Designing a minibinder for a bacterial DUF2442 protein

The target is a bacterial protein containing a DUF2442 domain, and the sequence used here may be just one domain of it.

Target sequence: MSVLLEKNGTTTAEVTMINARGILLFVGGKEYYLSYDRYPWFRNAKVSDVLDVTMPDEESLRWDAIDVDLEIDSIIHPERYPISF

Starting minibinder, 93 residues: SLLLSEEELRAVLKENAGKIRKLIKKLRKEKGMTPEEFHDEVYEIYKNGEERDNPVYELARKLAEELGIENEENIKLLAKGIMIKVFKAYGVQ

Modelled complex:
């Protein structure tokens, strides 16, 4: 019910572009580029599944069909989180 | 009683992804940690090979009880799987 009344909110996320090297994600009023090199789960996913992103809470993103959970802090501050151990 | 296969573990983690995410965030917030501090703490547990006596293991034990998973080795596998989900959530492969 409350979702139907929400407009221009910062609680929504959207994939705005998908190309050969990565995806463009709009969240918190800004766009972020998520390359397949860092986020390989998107490389071979169906377009409809990649477009179907939700925010279970204000800190998290979920792509249910491909079982991907991402913390928004790691998208904003990727330098804080090494790609591999 | 049987040891979970890699496929079975993946299915359990997928089916319970929302619950695991909520439990992990509750744990972080109860400890008063930023996302970076929490990631680093989980990494240290994983790197040191701590299989028990850590907060992620206790989370796995509680989840395992709900799921009817009683085998200690399976609880350890679940805990390791949860740690890996944490790393993936922060863009770590």
């Amino acid at each position: 019910m409350s979702v139907l009344l929400e407009k221009n909110g910062t609680t929504t996320a959207e994939v705005t572009m998908i190309n050969a090297r990565g995806i463009l994600l709009f969240v918190g009023g800004k766009e972020y580029y998520l390359s397949y090199d860092r986020y390989p789960w998107f490389r071979n996913a169906k377009v409809s599944d990649v477009l179907d992103v939700t925010m279970p809470d204000e800190e998290s993103l979920r792509w249910d069909a491909i079982d991907v959970d991402l913390e928004i802090d790691s998208i904003i501050h990727p330098e804080r989180y090494p790609i591999s151990f | 009683s049987l040891l979970l296969s890699e496929e079975e573990l993946r299915a359990v983690l997928k089916e319970n992804a929302g619950k695991i995410r909520k439990l992990i965030k509750k744990l972080r917030k109860e400890k008063g940690m930023t996302p970076e501090e929490f990631h680093d703490e989980v990494y240290e547990i994983y790197k040191n090979g701590e299989e028990r006596d850590n907060p992620v293991y206790e989370l796995a034990r509680k989840l395992a009880e709900e799921l009817g998973i009683e085998n200690e080795e399976n609880i350890k596998l679940l805990a390791k799987g949860i740690m890996i989900k944490v790393f993936k959530a922060y863009g770590v492969q």

The target's site has an acidic stretch, including Asp57, Glu59, Asp67, Asp69 and Glu71, and a more hydrophobic region around Pro40, Trp41, Tyr81, Pro82, Ile83 and Phe85. The binder approaches it with helices 1, 2 and 4 and a short C-terminal tail. All structures and binding outcomes here are in silico predictions from a model, not measurements. Each mutant is made from the current lead, the best design so far, and compared with it. Swaps always refer to binder positions.

1. K85V with A89V, both in helix 4, makes computed binding go down sharply. In the starting design, binder Lys85 forms salt bridges with the target's Asp67 and Asp69, and binder Ala89 makes a backbone-to-backbone hydrogen bond with target Glu71. The model cannot place the mutant reliably. Lost charge pairing or crowding by a branched valine could be responsible, but the two cannot be separated.

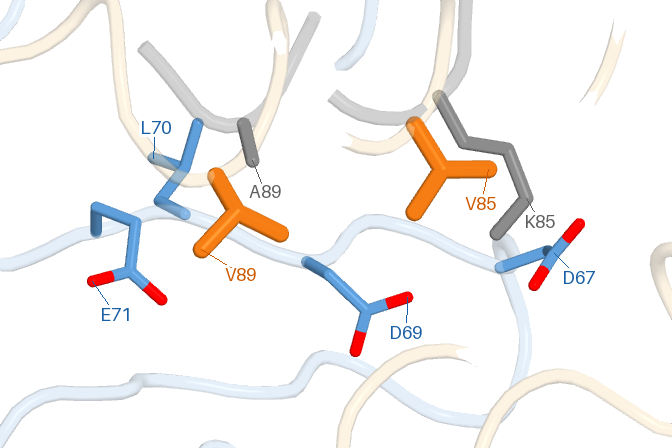
K85V and A89V laid onto the earlier pose near target Asp67, Asp69, Leu70 and Glu71, with old side chains gray, new ones orange and target residues blue. Each close-up shows one of several predicted models, with close polar atoms joined by dashes; a bond that most other predictions lack is treated as absent in the text.

2. E36P, in helix 2, leaves predicted binding about the same. Proline keeps the glutamate's contacts with target Arg80 and Tyr81 but drops its backbone hydrogen bond to Tyr81, while the binder's tail trades some contacts for others. An acidic side chain seems unnecessary here, and the starting design remains the lead.

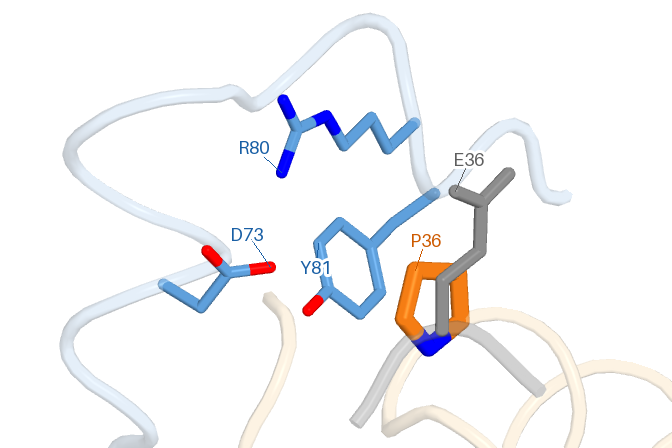
E36P beside target Asp73, Arg80 and Tyr81.

3. R21S with H39N strongly underperforms in silico. Binder Arg21, in helix 1, had rested against target Pro56 and paired with Asp57, while binder His39, in helix 2, lay against target Tyr81. Both replacements are smaller and polar, and no trustworthy pose emerges, so neither swap can be singled out.

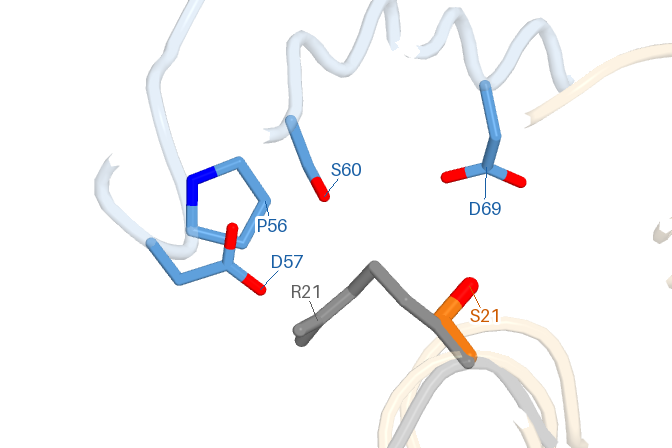
R21S laid onto the earlier pose near target Pro56, Asp57, Ser60 and Asp69.

4. Y90E, in helix 4, is computed to be highly unfavorable. The binder's tyrosine ring had nestled against target Glu71, Ser74 and Tyr81. Glutamate instead forms a salt bridge with target Arg38 and touches Tyr81, Pro82 and Ile83, and binder Gln93 loses its hydrogen bonds to the Arg38 and Ile83 backbones. A new charge pair apparently cannot repay the loss of a well-seated aromatic ring.

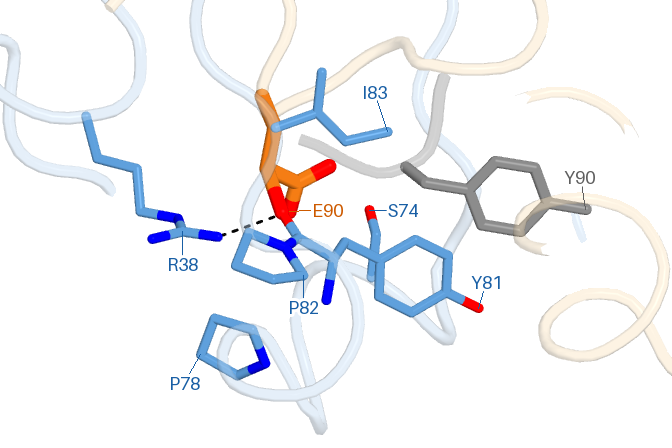
Y90E, with the old binder laid onto the new pose, among target Arg38, Ser74, Tyr81, Pro82 and Ile83.

5. K47R with K85R outperforms the starting design in silico and becomes the current lead. Binder position 47, in helix 2, has no lasting target contact with either residue. Binder Arg85 keeps the salt bridges to target Asp67 and Asp69 and still lies near the like-charged Arg62, while binder Gln93 gains contact with target Ile83. Arginine's broad guanidinium group may span two carboxylates better than lysine's amine, although neither swap is tested alone.

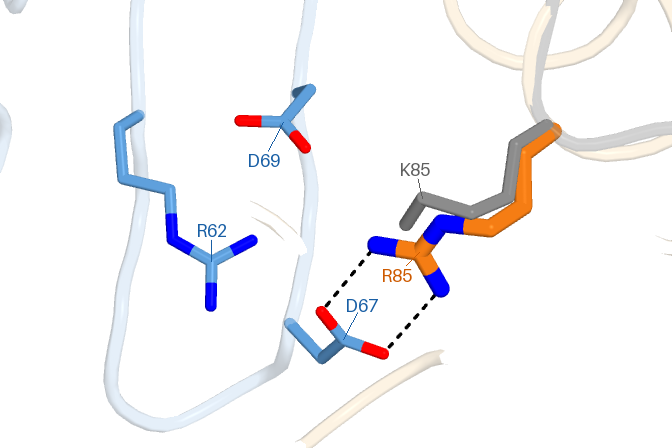
K85R facing target Arg62, Asp67 and Asp69.

6. With R21K, predicted binding is weaker. In the current lead, binder Arg21 touches target Pro56 and pairs with Asp69, close to the positive Arg62. Lysine keeps the Pro56 contact but turns to a hydrogen bond with Ser60 and a salt bridge with Glu71. Positive charge alone is not enough, which suggests that arginine's reach or shape matters.

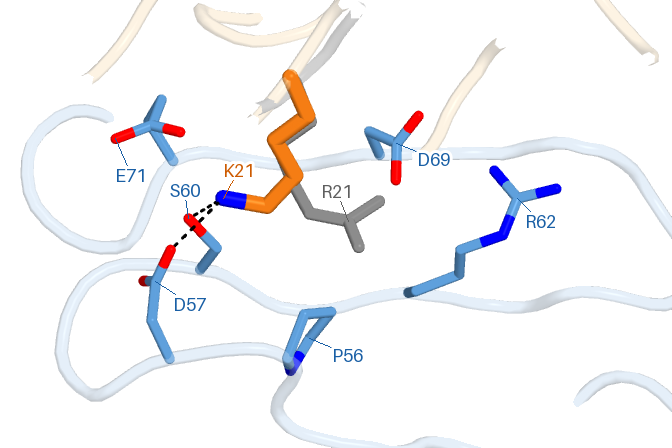
R21K among target Pro56, Asp57, Ser60, Arg62, Asp69 and Glu71.

7. Y90F makes computed binding go up, and the swap is carried forward. Phenylalanine meets the same target residues as tyrosine did: Glu71, Ser74 and Tyr81. Elsewhere, binder Lys25 loses its salt bridge to target Glu59 but stays in contact. The contacts do not directly explain the gain. Perhaps the ring does the work, and a partly buried hydroxyl pays for shedding water without finding a partner.

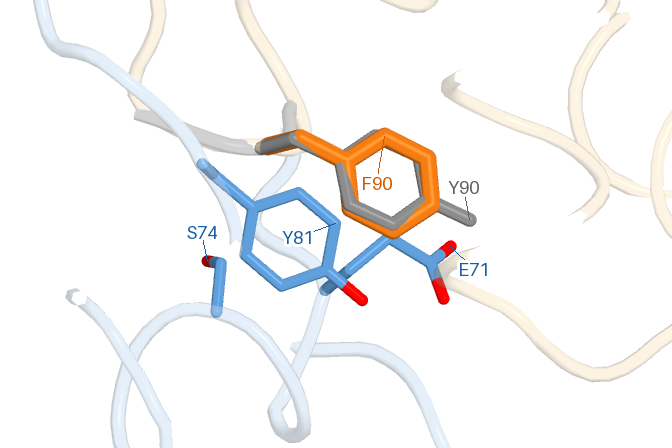
Y90F against target Glu71, Ser74 and Tyr81.

8. Q93N, at the binder's C-terminus, is computed to be neutral and is not kept. Glutamine hydrogen-bonds to the backbones of target Asp37, Arg38 and Ile83 and lies against Pro40 and Ile83. The shorter asparagine only grazes this region. That the lost contacts cost so little suggests they contribute less than they appear to.

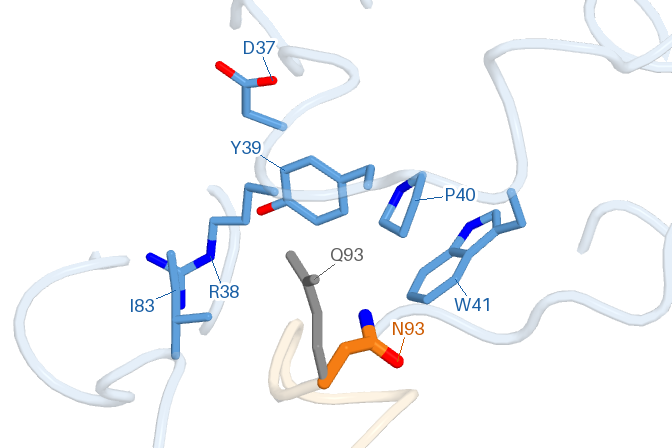
Q93N near target Asp37, Arg38, Tyr39, Pro40, Trp41 and Ile83.

9. The Y43K mutant, altered in helix 2, is less likely to bind, by the model. Both side chains touch target Phe85, but a flexible, charged lysine is probably a poorer partner for that ring than another aromatic. Binder Lys25 gains contacts with target Asp57 and Glu59, while binder Gln93 loses its hydrogen bond to Asp37.

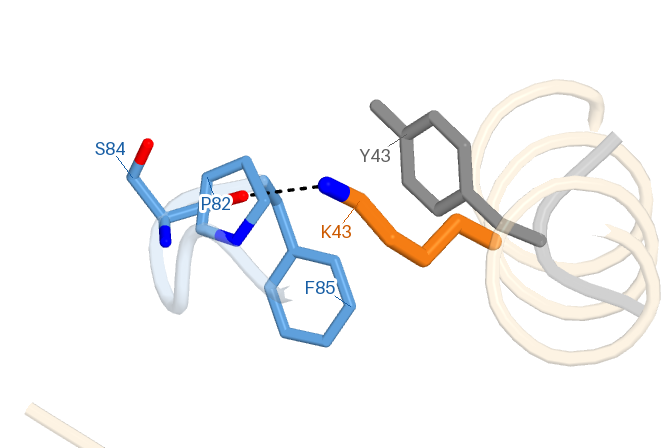
Y43K beside target Pro82, Ser84 and Phe85.

10. H39L is computed to be favorable, and this mutant takes over as the current lead. Histidine touched only target Tyr81, whereas leucine reaches both Tyr81 and Phe85. Binder Val92 also gains contacts with target Pro82 and Ser84, although a few others go, including binder Glu36's backbone hydrogen bond to Tyr81. A nonpolar side chain plausibly fills the space by the two target rings better than a polar imidazole.

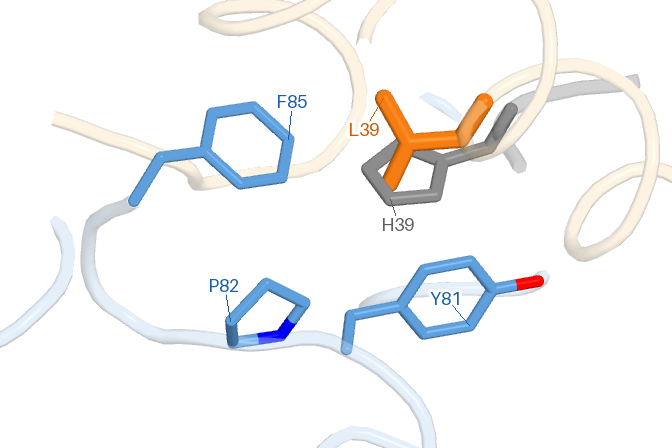
H39L next to target Tyr81, Pro82 and Phe85.

11. R21Y underperforms the current lead in silico. Tyrosine lies against target Asp69 but cannot form arginine's salt bridge, and it gives up the Pro56 contact. Binder Lys25 also loses touch with target Asp57. Removing the like-charge pairing with target Arg62 does not appear to compensate.

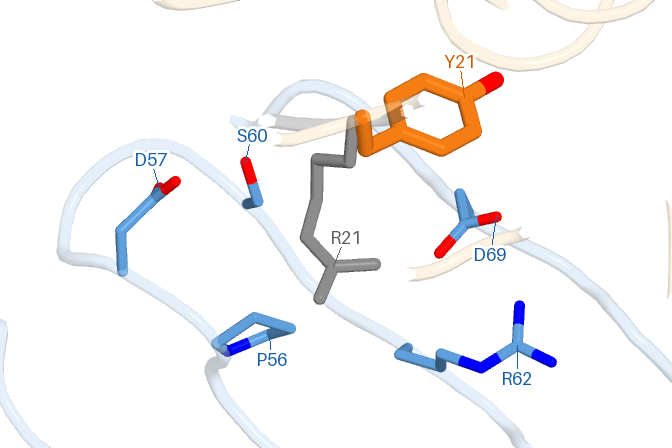
R21Y among target Pro56, Asp57, Ser60, Arg62 and Asp69.

12. Q93N, now on the lead carrying Leu39, leaves computed binding essentially unchanged. This time asparagine keeps the Pro40 contact and the hydrogen bonds to the target's Arg38 and Ile83 backbones, losing the one to Asp37. Binder Gly91 adds a backbone hydrogen bond to Arg38. Either amide seems acceptable, and glutamine stays.

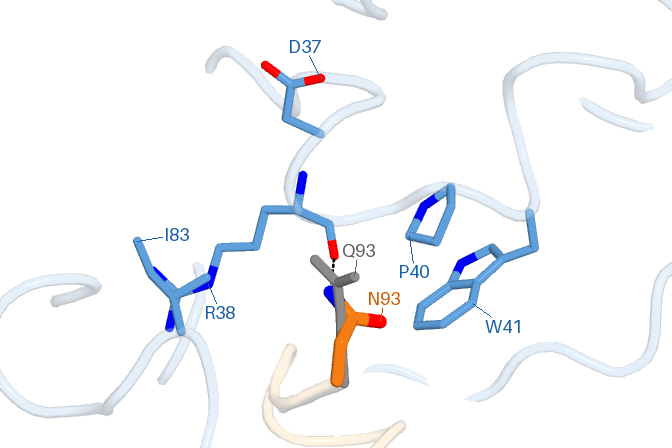
Q93N near target Asp37, Arg38, Pro40, Trp41 and Ile83.

13. E50P makes no real difference in silico. This binder loop position has no persistent target contact before or after the swap. The loop seems to tolerate proline's rigid backbone, but with nothing gained the swap is dropped.

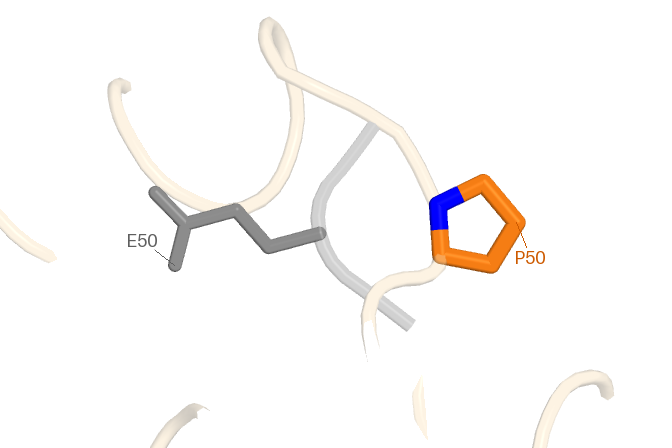
E50P, with no target residue close enough to be drawn.

14. Predicted binding is much weaker with A89G, in helix 4. The backbone hydrogen bond to target Glu71 survives, but the binder shifts. Its Lys14 leaves target Asp67 and its Glu36 leaves Tyr81, while new contacts form with target Asp69, Arg80 and Ile83. Glycine removes a methyl group and favors helices less than alanine, so it may loosen the segment that sets the pose.

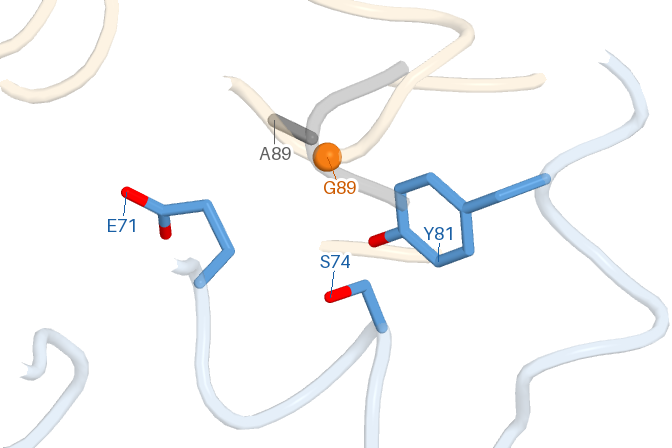
A89G, with the old binder laid onto the new pose, near target Glu71, Ser74 and Tyr81.

15. G91E, just beyond helix 4, makes the binder far less likely to bind, by the model. Glycine sits lightly among target Arg38, Tyr39, Trp41, Ser74, Pro82 and Ile83. Glutamate adds a salt bridge to Arg38 and hydrogen bonds to Tyr39 and Ser74. However, binder Phe90 loses target Ser74, binder Pro35 loses Asp73, and binder Lys29 loses its salt bridge to Glu59. The side chain probably crowds a tight spot, or the turn may need glycine's backbone freedom.

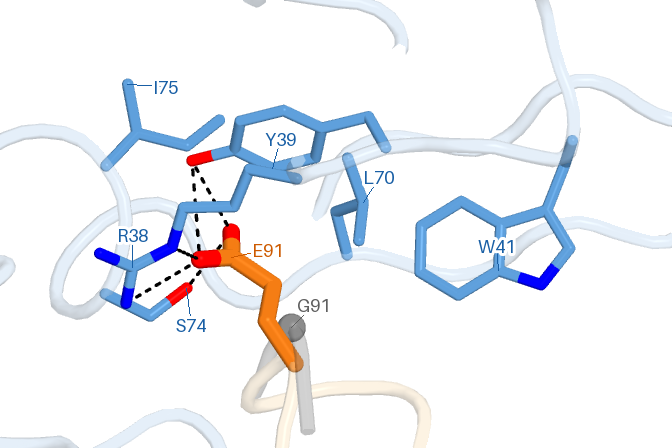
G91E among target Arg38, Tyr39, Trp41, Leu70, Ser74 and Ile75.

16. A17N, in helix 1, performs on a par with the current lead in silico and is not adopted. Alanine only skims the target, while asparagine touches target Arg62 and hydrogen-bonds to Asp69. Binder Arg85 loses its salt bridge to that same aspartate, and binder Arg21 gains one with target Asp57. The gains and losses may simply cancel.

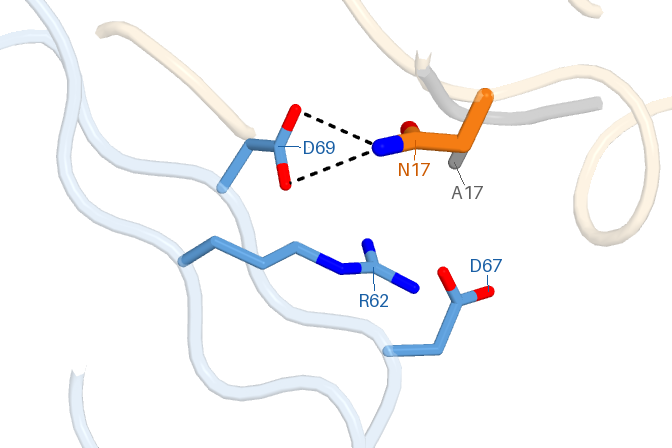
A17N facing target Arg62, Asp67 and Asp69.

17. R21K, repeated on the lead carrying Phe90 and Leu39, is computed to be unfavorable. Lysine touches target Pro56 and Ser60 and pairs with Asp57 instead of Asp69. Binder Lys25 loses its contacts with target Asp57 and Glu71, and binder Pro35 leaves Asp73. As in mutant 6, lysine finds another acid but gives up Asp69, which again suggests that arginine fits this spot better.

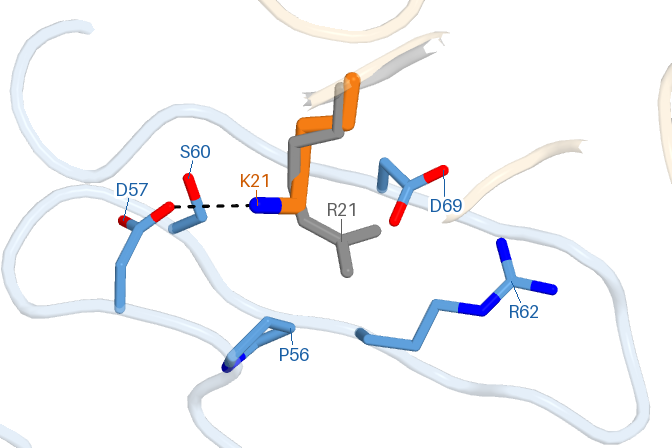
R21K among target Pro56, Asp57, Ser60, Arg62 and Asp69.

The best design overall is mutant 10, which carries H39L, K47R, K85R and Y90F. It far outperforms the starting design in silico, and its interface is predicted with confidence.

Final sequence: SLLLSEEELRAVLKENAGKIRKLIKKLRKEKGMTPEEFLDEVYEIYRNGEERDNPVYELARKLAEELGIENEENIKLLAKGIMIRVFKAFGVQ

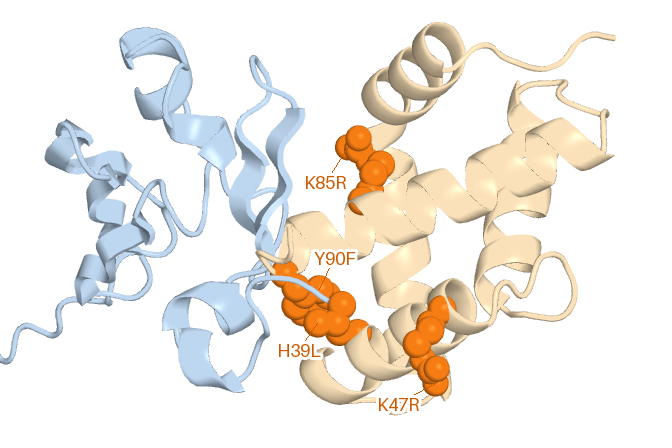
The final complex, with the target pale blue, the binder pale orange and side chains that differ from the start as orange spheres.

Against the target's acidic stretch, the predictions favor positive binder side chains. Arginine at 21 is preferred to lysine or tyrosine, and arginine at 85 bridges target Asp67 and Asp69, though its benefit is seen only together with K47R. Binder Lys14, Lys25, Arg28 and Lys29 also meet this stretch but are not varied.

Around the target's Tyr81 and Phe85, the predictions favor nonpolar and aromatic binder residues: leucine at 39, tyrosine at 43 and phenylalanine at 90. They also favor keeping binder Ala89, whose backbone bonds to target Glu71, and Gly91 at the tight exit from helix 4. Binder positions 17, 36, 50 and 93 tolerate the swaps tried. The things to avoid, by the model, are charged residues in place of the rings at binder positions 43 and 90, glycine at 89, and glutamate at 91, even where the swap offers a new salt bridge.